Antibody Fv mutants against Verrucomicrobiota PurS

The starting design was an antibody Fv modelled against the PurS subunit of phosphoribosylformylglycinamidine synthase, from Verrucomicrobiota. Structures and effects on binding were all computed rather than measured, and reflect how a structure prediction model judged each interface.

Target: MKAKVIVLPKQSVLDPQGVAVRDAIHHHGLPAVKAARVGKFIELELDGSQTEAQLHEVCRDLLSNPVIEDYKLVVEG

Starting design: VH: QVQLLESGAELARPGASVKLSCKASGYDFARYFTQWVRQRPGQGLEWIGAILPLQDVIRYSQKFKGKATLTADTSSSTASMQLSSLASEDSAVYYCARESKGLDYWGQGTSVTVSS VL: DIQMTQSPSSLSASLGGKVTITCKANQDIYNHLAWYQHKPGKGPRLLIYYASSLHSGISSRFSGSGSGRDYSFSISNLEPEDAATYYCLQTQNLPYTFGGGTKLEIK

Co-folded model of the target and the binder:
Amino acid sequence: MKAKVIVLPKQSVLDPQGVAVRDAIHHHGLPAVKAARVGKFIELELDGSQTEAQLHEVCRDLLSNPVIEDYKLVVEG
Amino acid sequence: QVQLLESGAELARPGASVKLSCKASGYDFARYFTQWVRQRPGQGLEWIGAILPLQDVIRYSQKFKGKATLTADTSSSTASMQLSSLASEDSAVYYCARESKGLDYWGQGTSVTVSS
Amino acid sequence: DIQMTQSPSSLSASLGGKVTITCKANQDIYNHLAWYQHKPGKGPRLLIYYASSLHSGISSRFSGSGSGRDYSFSISNLEPEDAATYYCLQTQNLPYTFGGGTKLEIK
Repeated sequence: MKAKVIVLPKQSVLDPQGVAVRDAIHHHGLPAVKAARVGKFIELELDGSQTEAQLHEVCRDLLSNPVIEDYKLVVEG
Repeated sequence: QVQLLESGAELARPGASVKLSCKASGYDFARYFTQWVRQRPGQGLEWIGAILPLQDVIRYSQKFKGKATLTADTSSSTASMQLSSLASEDSAVYYCARESKGLDYWGQGTSVTVSS
Repeated sequence: DIQMTQSPSSLSASLGGKVTITCKANQDIYNHLAWYQHKPGKGPRLLIYYASSLHSGISSRFSGSGSGRDYSFSISNLEPEDAATYYCLQTQNLPYTFGGGTKLEIK
């Protein structure tokens, strides 16, 4: 049983890595790409004793900084 | 300071609908589950459902599917529960609560009375 | 659904005493159990979460223990303000389910 966590900078927050990636994509031949954001993908292995509420707590309180980041959690079993 | 402020008491006729509201303050409402719980007269506490606005997660007790509809408005930090097709057994005090580690903050409760 | 059997349904105790309330689940709940105090006219109040962790601002007179299916909650050095109804809640599985409650009276 696995949980997948995507953590990205908020759209309102400057992301220098994203700007650099966008610029690289423009030079590769896609000048109409408006933005890119660079974040983290975290995969968790679960044994079934974890709850949906606990996983959201960990994402909210530990795996992301709520001032500058958003997260998305998907649990696959 | 974390606070949940529930809407005022409701008096309704059988077959009507009511919408209860729960306004959150002092925390990032969209990032926490809001839980809904009721207590019928002389009975214990009973879980109805939960909503996590930012993740678009809504969960219902099977008993309340079709009876309760949970929504949230993140711009006003307000969770709402609509109770439809009201019957006398729906008369109860309804609570909202934030879930963090446990249901750590609760509203004062909204009394719903269904009478013919 | 997980059924929570809470005992006793009521009890009466003296100031300064100690009481213990139990909840038993019909399957393992992995310490996903919390204890709440409920007084008429107010919302419930979280006392203990994750079976034994004391919620912020709650007196150390309250305690919880247990594992698996069997959980206990105790109040020591009873005070008049402890008169209330107490509930356990399991959050391991949906639907969340409460114990039946224990009404505590202080003499």

Numbering is sequential along each chain. Binder residues are marked VH or VL, and unmarked residues belong to the target. The Fv sat across a target helix, with VH F33 against E52, A53 and H56, and salt bridges from VH R59 to E52 and VH K101 to E57. VH R31 and VH Q55 reached the neighbouring strand at D70 to L73, while VL covered G48 to Q54. Each mutant was compared with the template, the best design up to that point.

Mutant 1. VH L52A, in CDR-H2, was predicted to bind more weakly than the template. Leucine had rested against H56, and alanine made no consistent contact. New contacts elsewhere, including a VH D28 salt bridge to K10, apparently did not make up for this and other losses, such as VH F33 leaving E52.

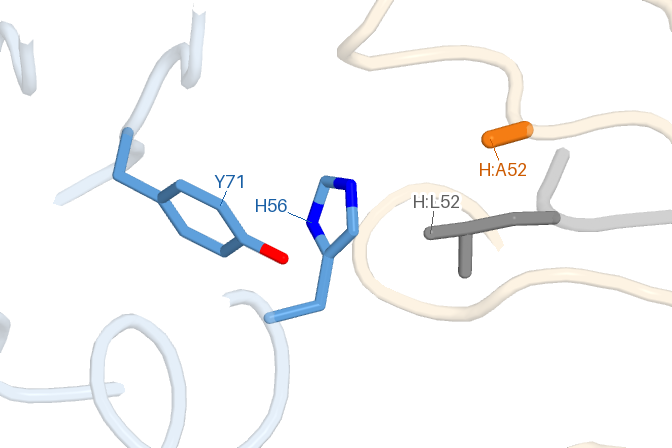
VH L52A with target H56 and Y71, showing the old side chain in gray, the new one in orange and target residues in blue. The close-ups each come from a single predicted structure, whose polar contacts are dashed; the text follows the consensus of the predictions, so the two can differ.

Mutant 2. VL Y96V, in CDR-L3, was expected to leave the Fv less able to bind. Tyrosine had only grazed A53, and the valine mutant could not be placed reliably, so the contacts offered no explanation.

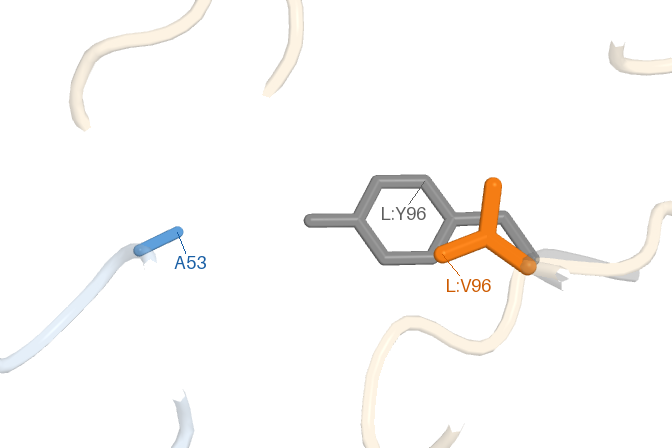
VL Y96V with target A53.

Mutant 3. With VH L54H swapped into CDR-H2, the Fv ended up a stronger predicted binder. Leucine had just brushed D70, whereas histidine hydrogen-bonded to it and lay against both D70 and Y71. A polar ring probably suited this acidic and aromatic patch better than a hydrocarbon. This mutant became the template.

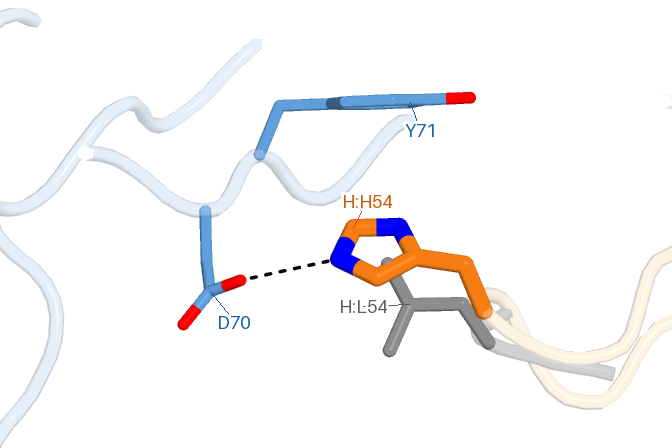
VH L54H with target D70 and Y71.

Mutant 4. VH D28N was tried in CDR-H1, and modelled binding held steady. Aspartate had no lasting contact and asparagine only skimmed P66, so the charge here seemed to matter little. The template was unchanged.

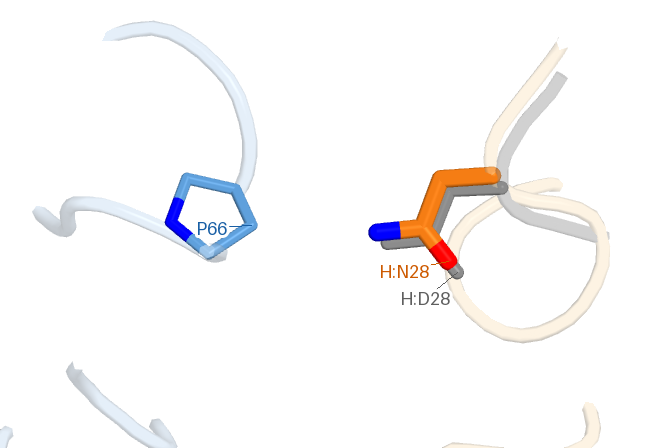
VH D28N with target P66.

Mutant 5. Checked in silico, VL H32Y in CDR-L1 looked like a large downgrade. Tyrosine kept histidine's packing against T51 and Q54 and its hydrogen bond to Q54. However, the VH K101 salt bridge to E57 and the VL Q92 bond to the G48 backbone disappeared. The larger ring may have nudged the Fv out of position.

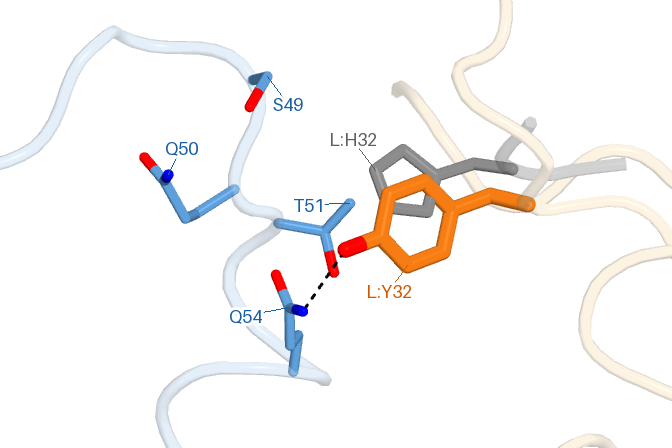
VL H32Y with target S49, Q50, T51 and Q54.

Mutant 6. For VL L94E, in CDR-L3, computed binding was weaker than the template's. Leucine had lightly touched E52, and glutamate put a negative charge beside that acid. Repulsion likely outweighed a new hydrogen bond from VL H32 to the S49 backbone.

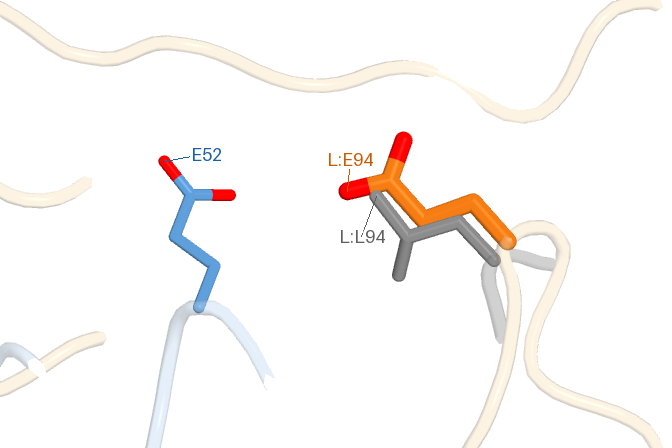
VL L94E with target E52.

Mutant 7. VH R31T, in CDR-H1, was predicted to reduce the Fv's ability to bind. Arginine, though close to the positive K10, had formed a salt bridge with D70, bonded to the E69 backbone and lain along R60 and P66. Threonine kept only the packing and main-chain hydrogen bond with R60, and was probably too short to cover the rest.

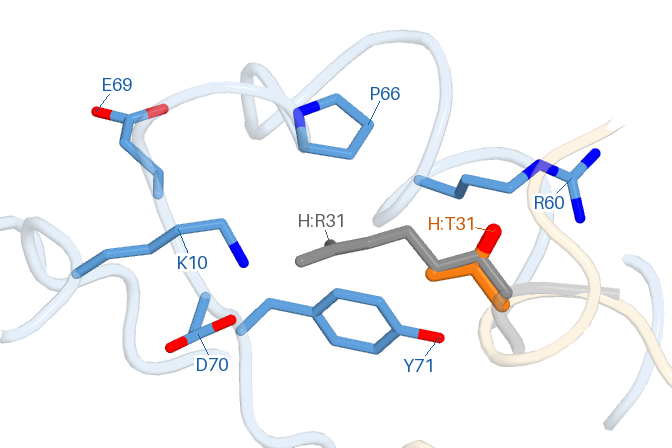
VH R31T with target K10, R60, P66, E69, D70 and Y71.

Mutant 8. Swapping VH V57R into CDR-H2 gave a weaker binder in the model. Valine had made only glancing contact with E52 and H56. Arginine gained a salt bridge to E52, but VH F33 came away from E52 and A53. That packing may have been worth more than another charge on an acid already paired with VH R59.

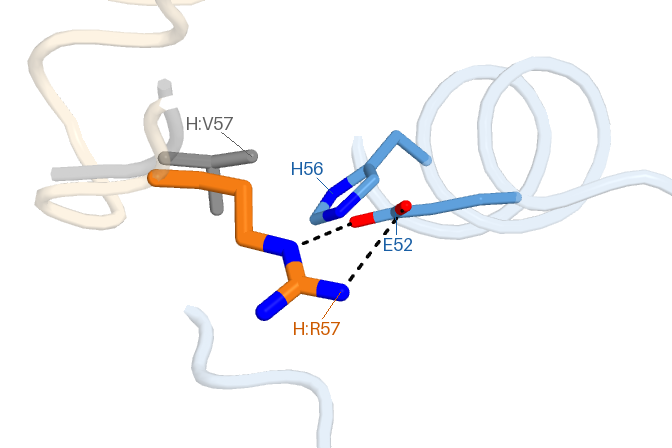
VH V57R with target E52 and H56.

Mutant 9. When VH K101R was tried in CDR-H3, predicted binding stayed level. Arginine reproduced lysine's packing and salt bridge with E57, so either long, positive side chain appeared to serve. The template kept lysine.

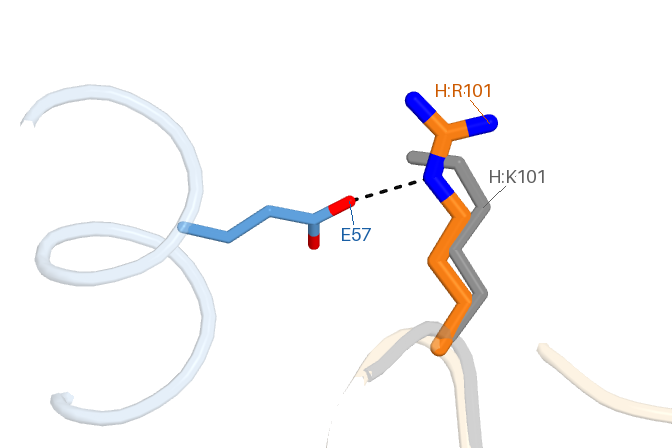
VH K101R with target E57.

Mutant 10. VL Y50T, in CDR-L2, looked like a wash in silico. Tyrosine had hydrogen-bonded to E57, while threonine had no regular contact with the target. That bond seemed dispensable, perhaps because VH K101 also engaged E57. The mutation was not kept.

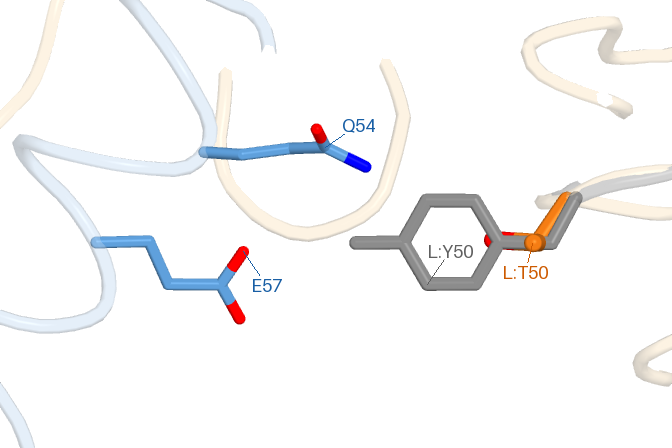
VL Y50T with target Q54 and E57.

Mutant 11. The VL Q92K mutant, altered in CDR-L3, was computed to bind more strongly than the template. Lysine preserved glutamine's hydrogen bond to the G48 backbone and added packing against S49, while VL H32 traded its bond with Q54 for one to the S49 backbone. The longer side chain plausibly fitted this target loop more closely. The mutation was carried forward.

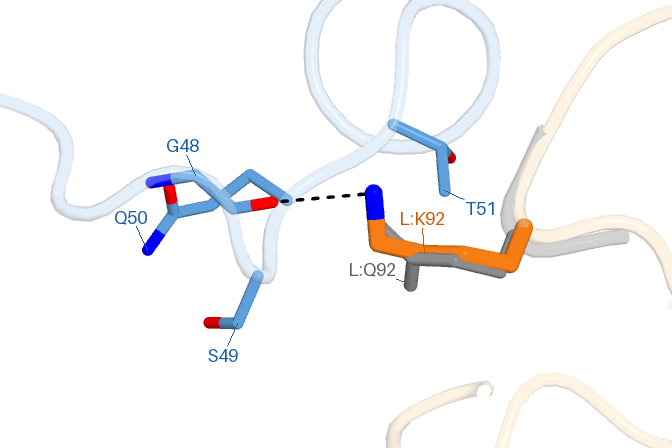
VL Q92K with target G48, S49, Q50 and T51.

Mutant 12. VH R59S, in CDR-H2, was expected to make the Fv less able to bind. Serine was out of steady reach of the target, so arginine's salt bridge to E52 went, along with the contact between VH F33 and E52. Either loss could have contributed.

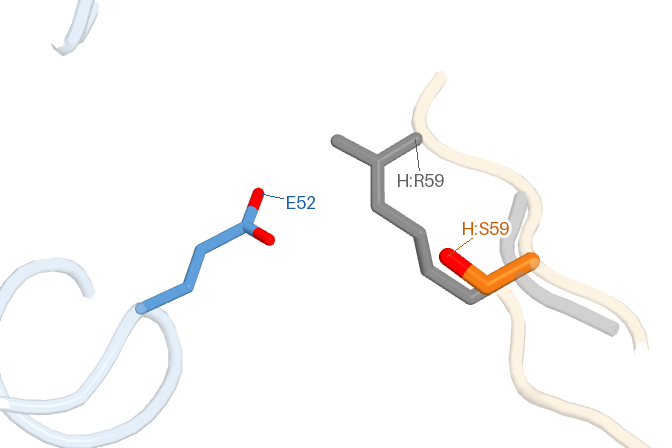
VH R59S with target E52.

Mutant 13. With VH R59Y at the same position, the Fv ended up a weaker predicted binder. Tyrosine touched E52 and hydrogen-bonded to it, and the VH Q55 main chain gained a bond to K72, but VH F33 again left E52. A neutral hydrogen bond was apparently no substitute for arginine's charge pairing.

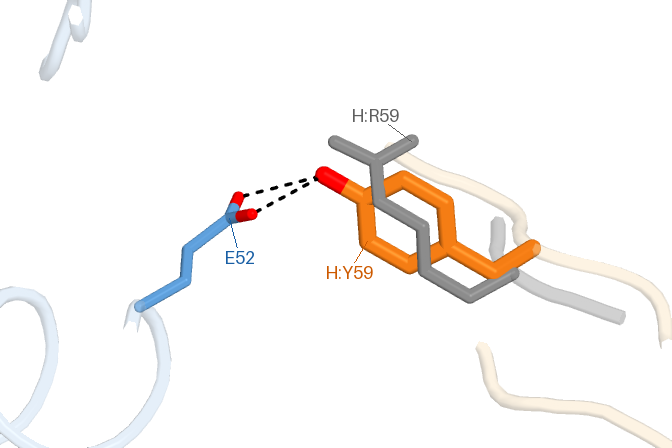
VH R59Y with target E52.

Mutant 14. VH S100D was tried in CDR-H3, and binding rose, according to the model. Serine had scarcely met E57 and R60, whereas aspartate formed a salt bridge with R60. This seemed to outweigh the nearby negative charges of E57 and D61. VH K101 meanwhile exchanged its salt bridge with E57 for a hydrogen bond through its own main chain. This mutant became the template.

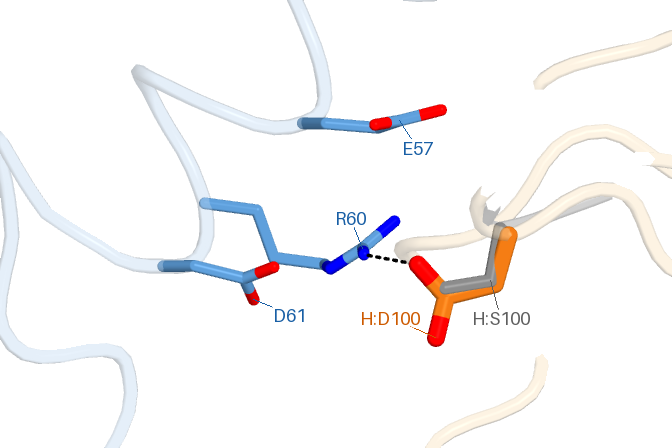
VH S100D with target E57, R60 and D61.

Mutant 15. In silico, VH Q55D in CDR-H2 looked like a downgrade. Glutamine had nestled against H56, Y71 and K72 and hydrogen-bonded to the backbone of Y71 and L73. Aspartate retained only the packing with H56 and Y71. Shorter and lacking an amide donor, it was probably unable to pair with the strand.

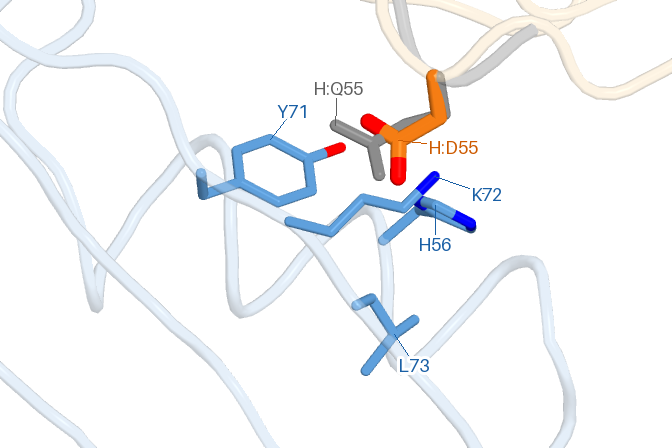
VH Q55D with target H56, Y71, K72 and L73.

Mutant 16. For VH R31H, predicted binding was on par with the template. Histidine gave up arginine's bonds to E69 and D70, and VH Q55 lost its hold on K72 and L73. However, histidine avoided the positive charge near K10, made a main-chain bond to R60 and, unlike threonine, still covered P66 as well as R60. That coverage may have mattered more than the salt bridge. The template kept arginine.

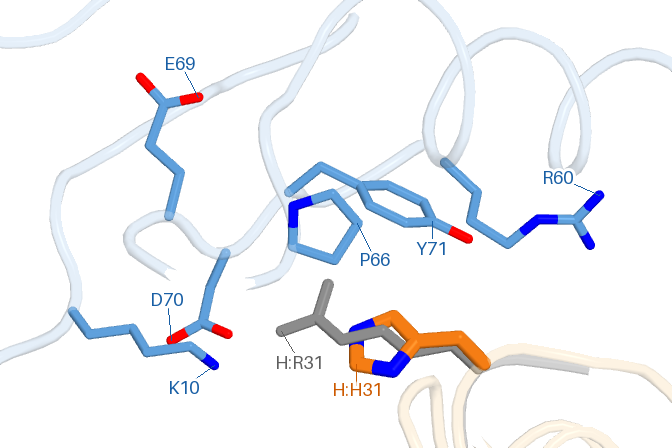
VH R31H with target K10, R60, P66, E69, D70 and Y71.

Mutant 17. VH Q55L was predicted to leave the Fv less able to bind. Leucine still lay against Y71 and K72 but left H56 and could not hydrogen-bond to the strand. The bonds from VH R31 to E69 and VH H54 to D70 also went, as did VH F33 packing with E52. As with aspartate, packing alone seemed insufficient here.

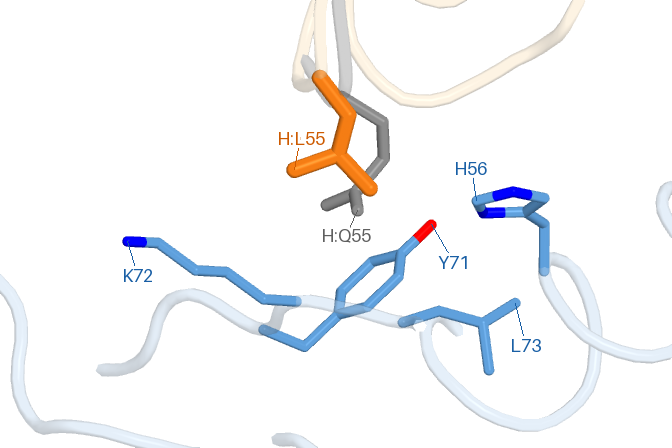
VH Q55L with target H56, Y71, K72 and L73.

The best design combined VH L54H, VL Q92K and VH S100D. It was predicted to bind far better than the starting design, and its interface was modelled with confidence.

Final design: VH: QVQLLESGAELARPGASVKLSCKASGYDFARYFTQWVRQRPGQGLEWIGAILPHQDVIRYSQKFKGKATLTADTSSSTASMQLSSLASEDSAVYYCAREDKGLDYWGQGTSVTVSS VL: DIQMTQSPSSLSASLGGKVTITCKANQDIYNHLAWYQHKPGKGPRLLIYYASSLHSGISSRFSGSGSGRDYSFSISNLEPEDAATYYCLQTKNLPYTFGGGTKLEIK

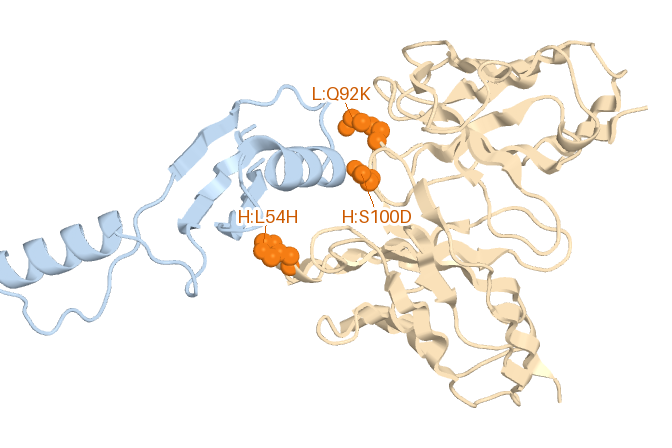
The whole final complex, with the target in pale blue, the binder in pale orange and side chains that differ from the start as orange spheres.

Along the target helix, the predictions favored arginine at VH 59 for E52, aspartate at VH 100 for R60, and leucine's bulk at VH 52 for H56. VH F33 was never mutated, but its contact with E52 vanished in several mutants with weaker predicted binding. On the strand, they favored polar side chains that both packed and hydrogen-bonded: histidine at VH 54 for D70, and glutamine at VH 55 for the backbone around Y71. VH 31 did best with enough size to cover R60 and P66, as arginine or histidine, and lysine at VL 92 suited the loop at G48 and S49. VH 28, VH 101 and VL 50 tolerated the substitutions tried.

The predictions disfavored an acid at VL 94 beside E52, tyrosine in place of histidine at VL 32 and, for unclear reasons, valine at VL 96. They also went against arginine at VH 57, where a new salt bridge came at the expense of existing packing.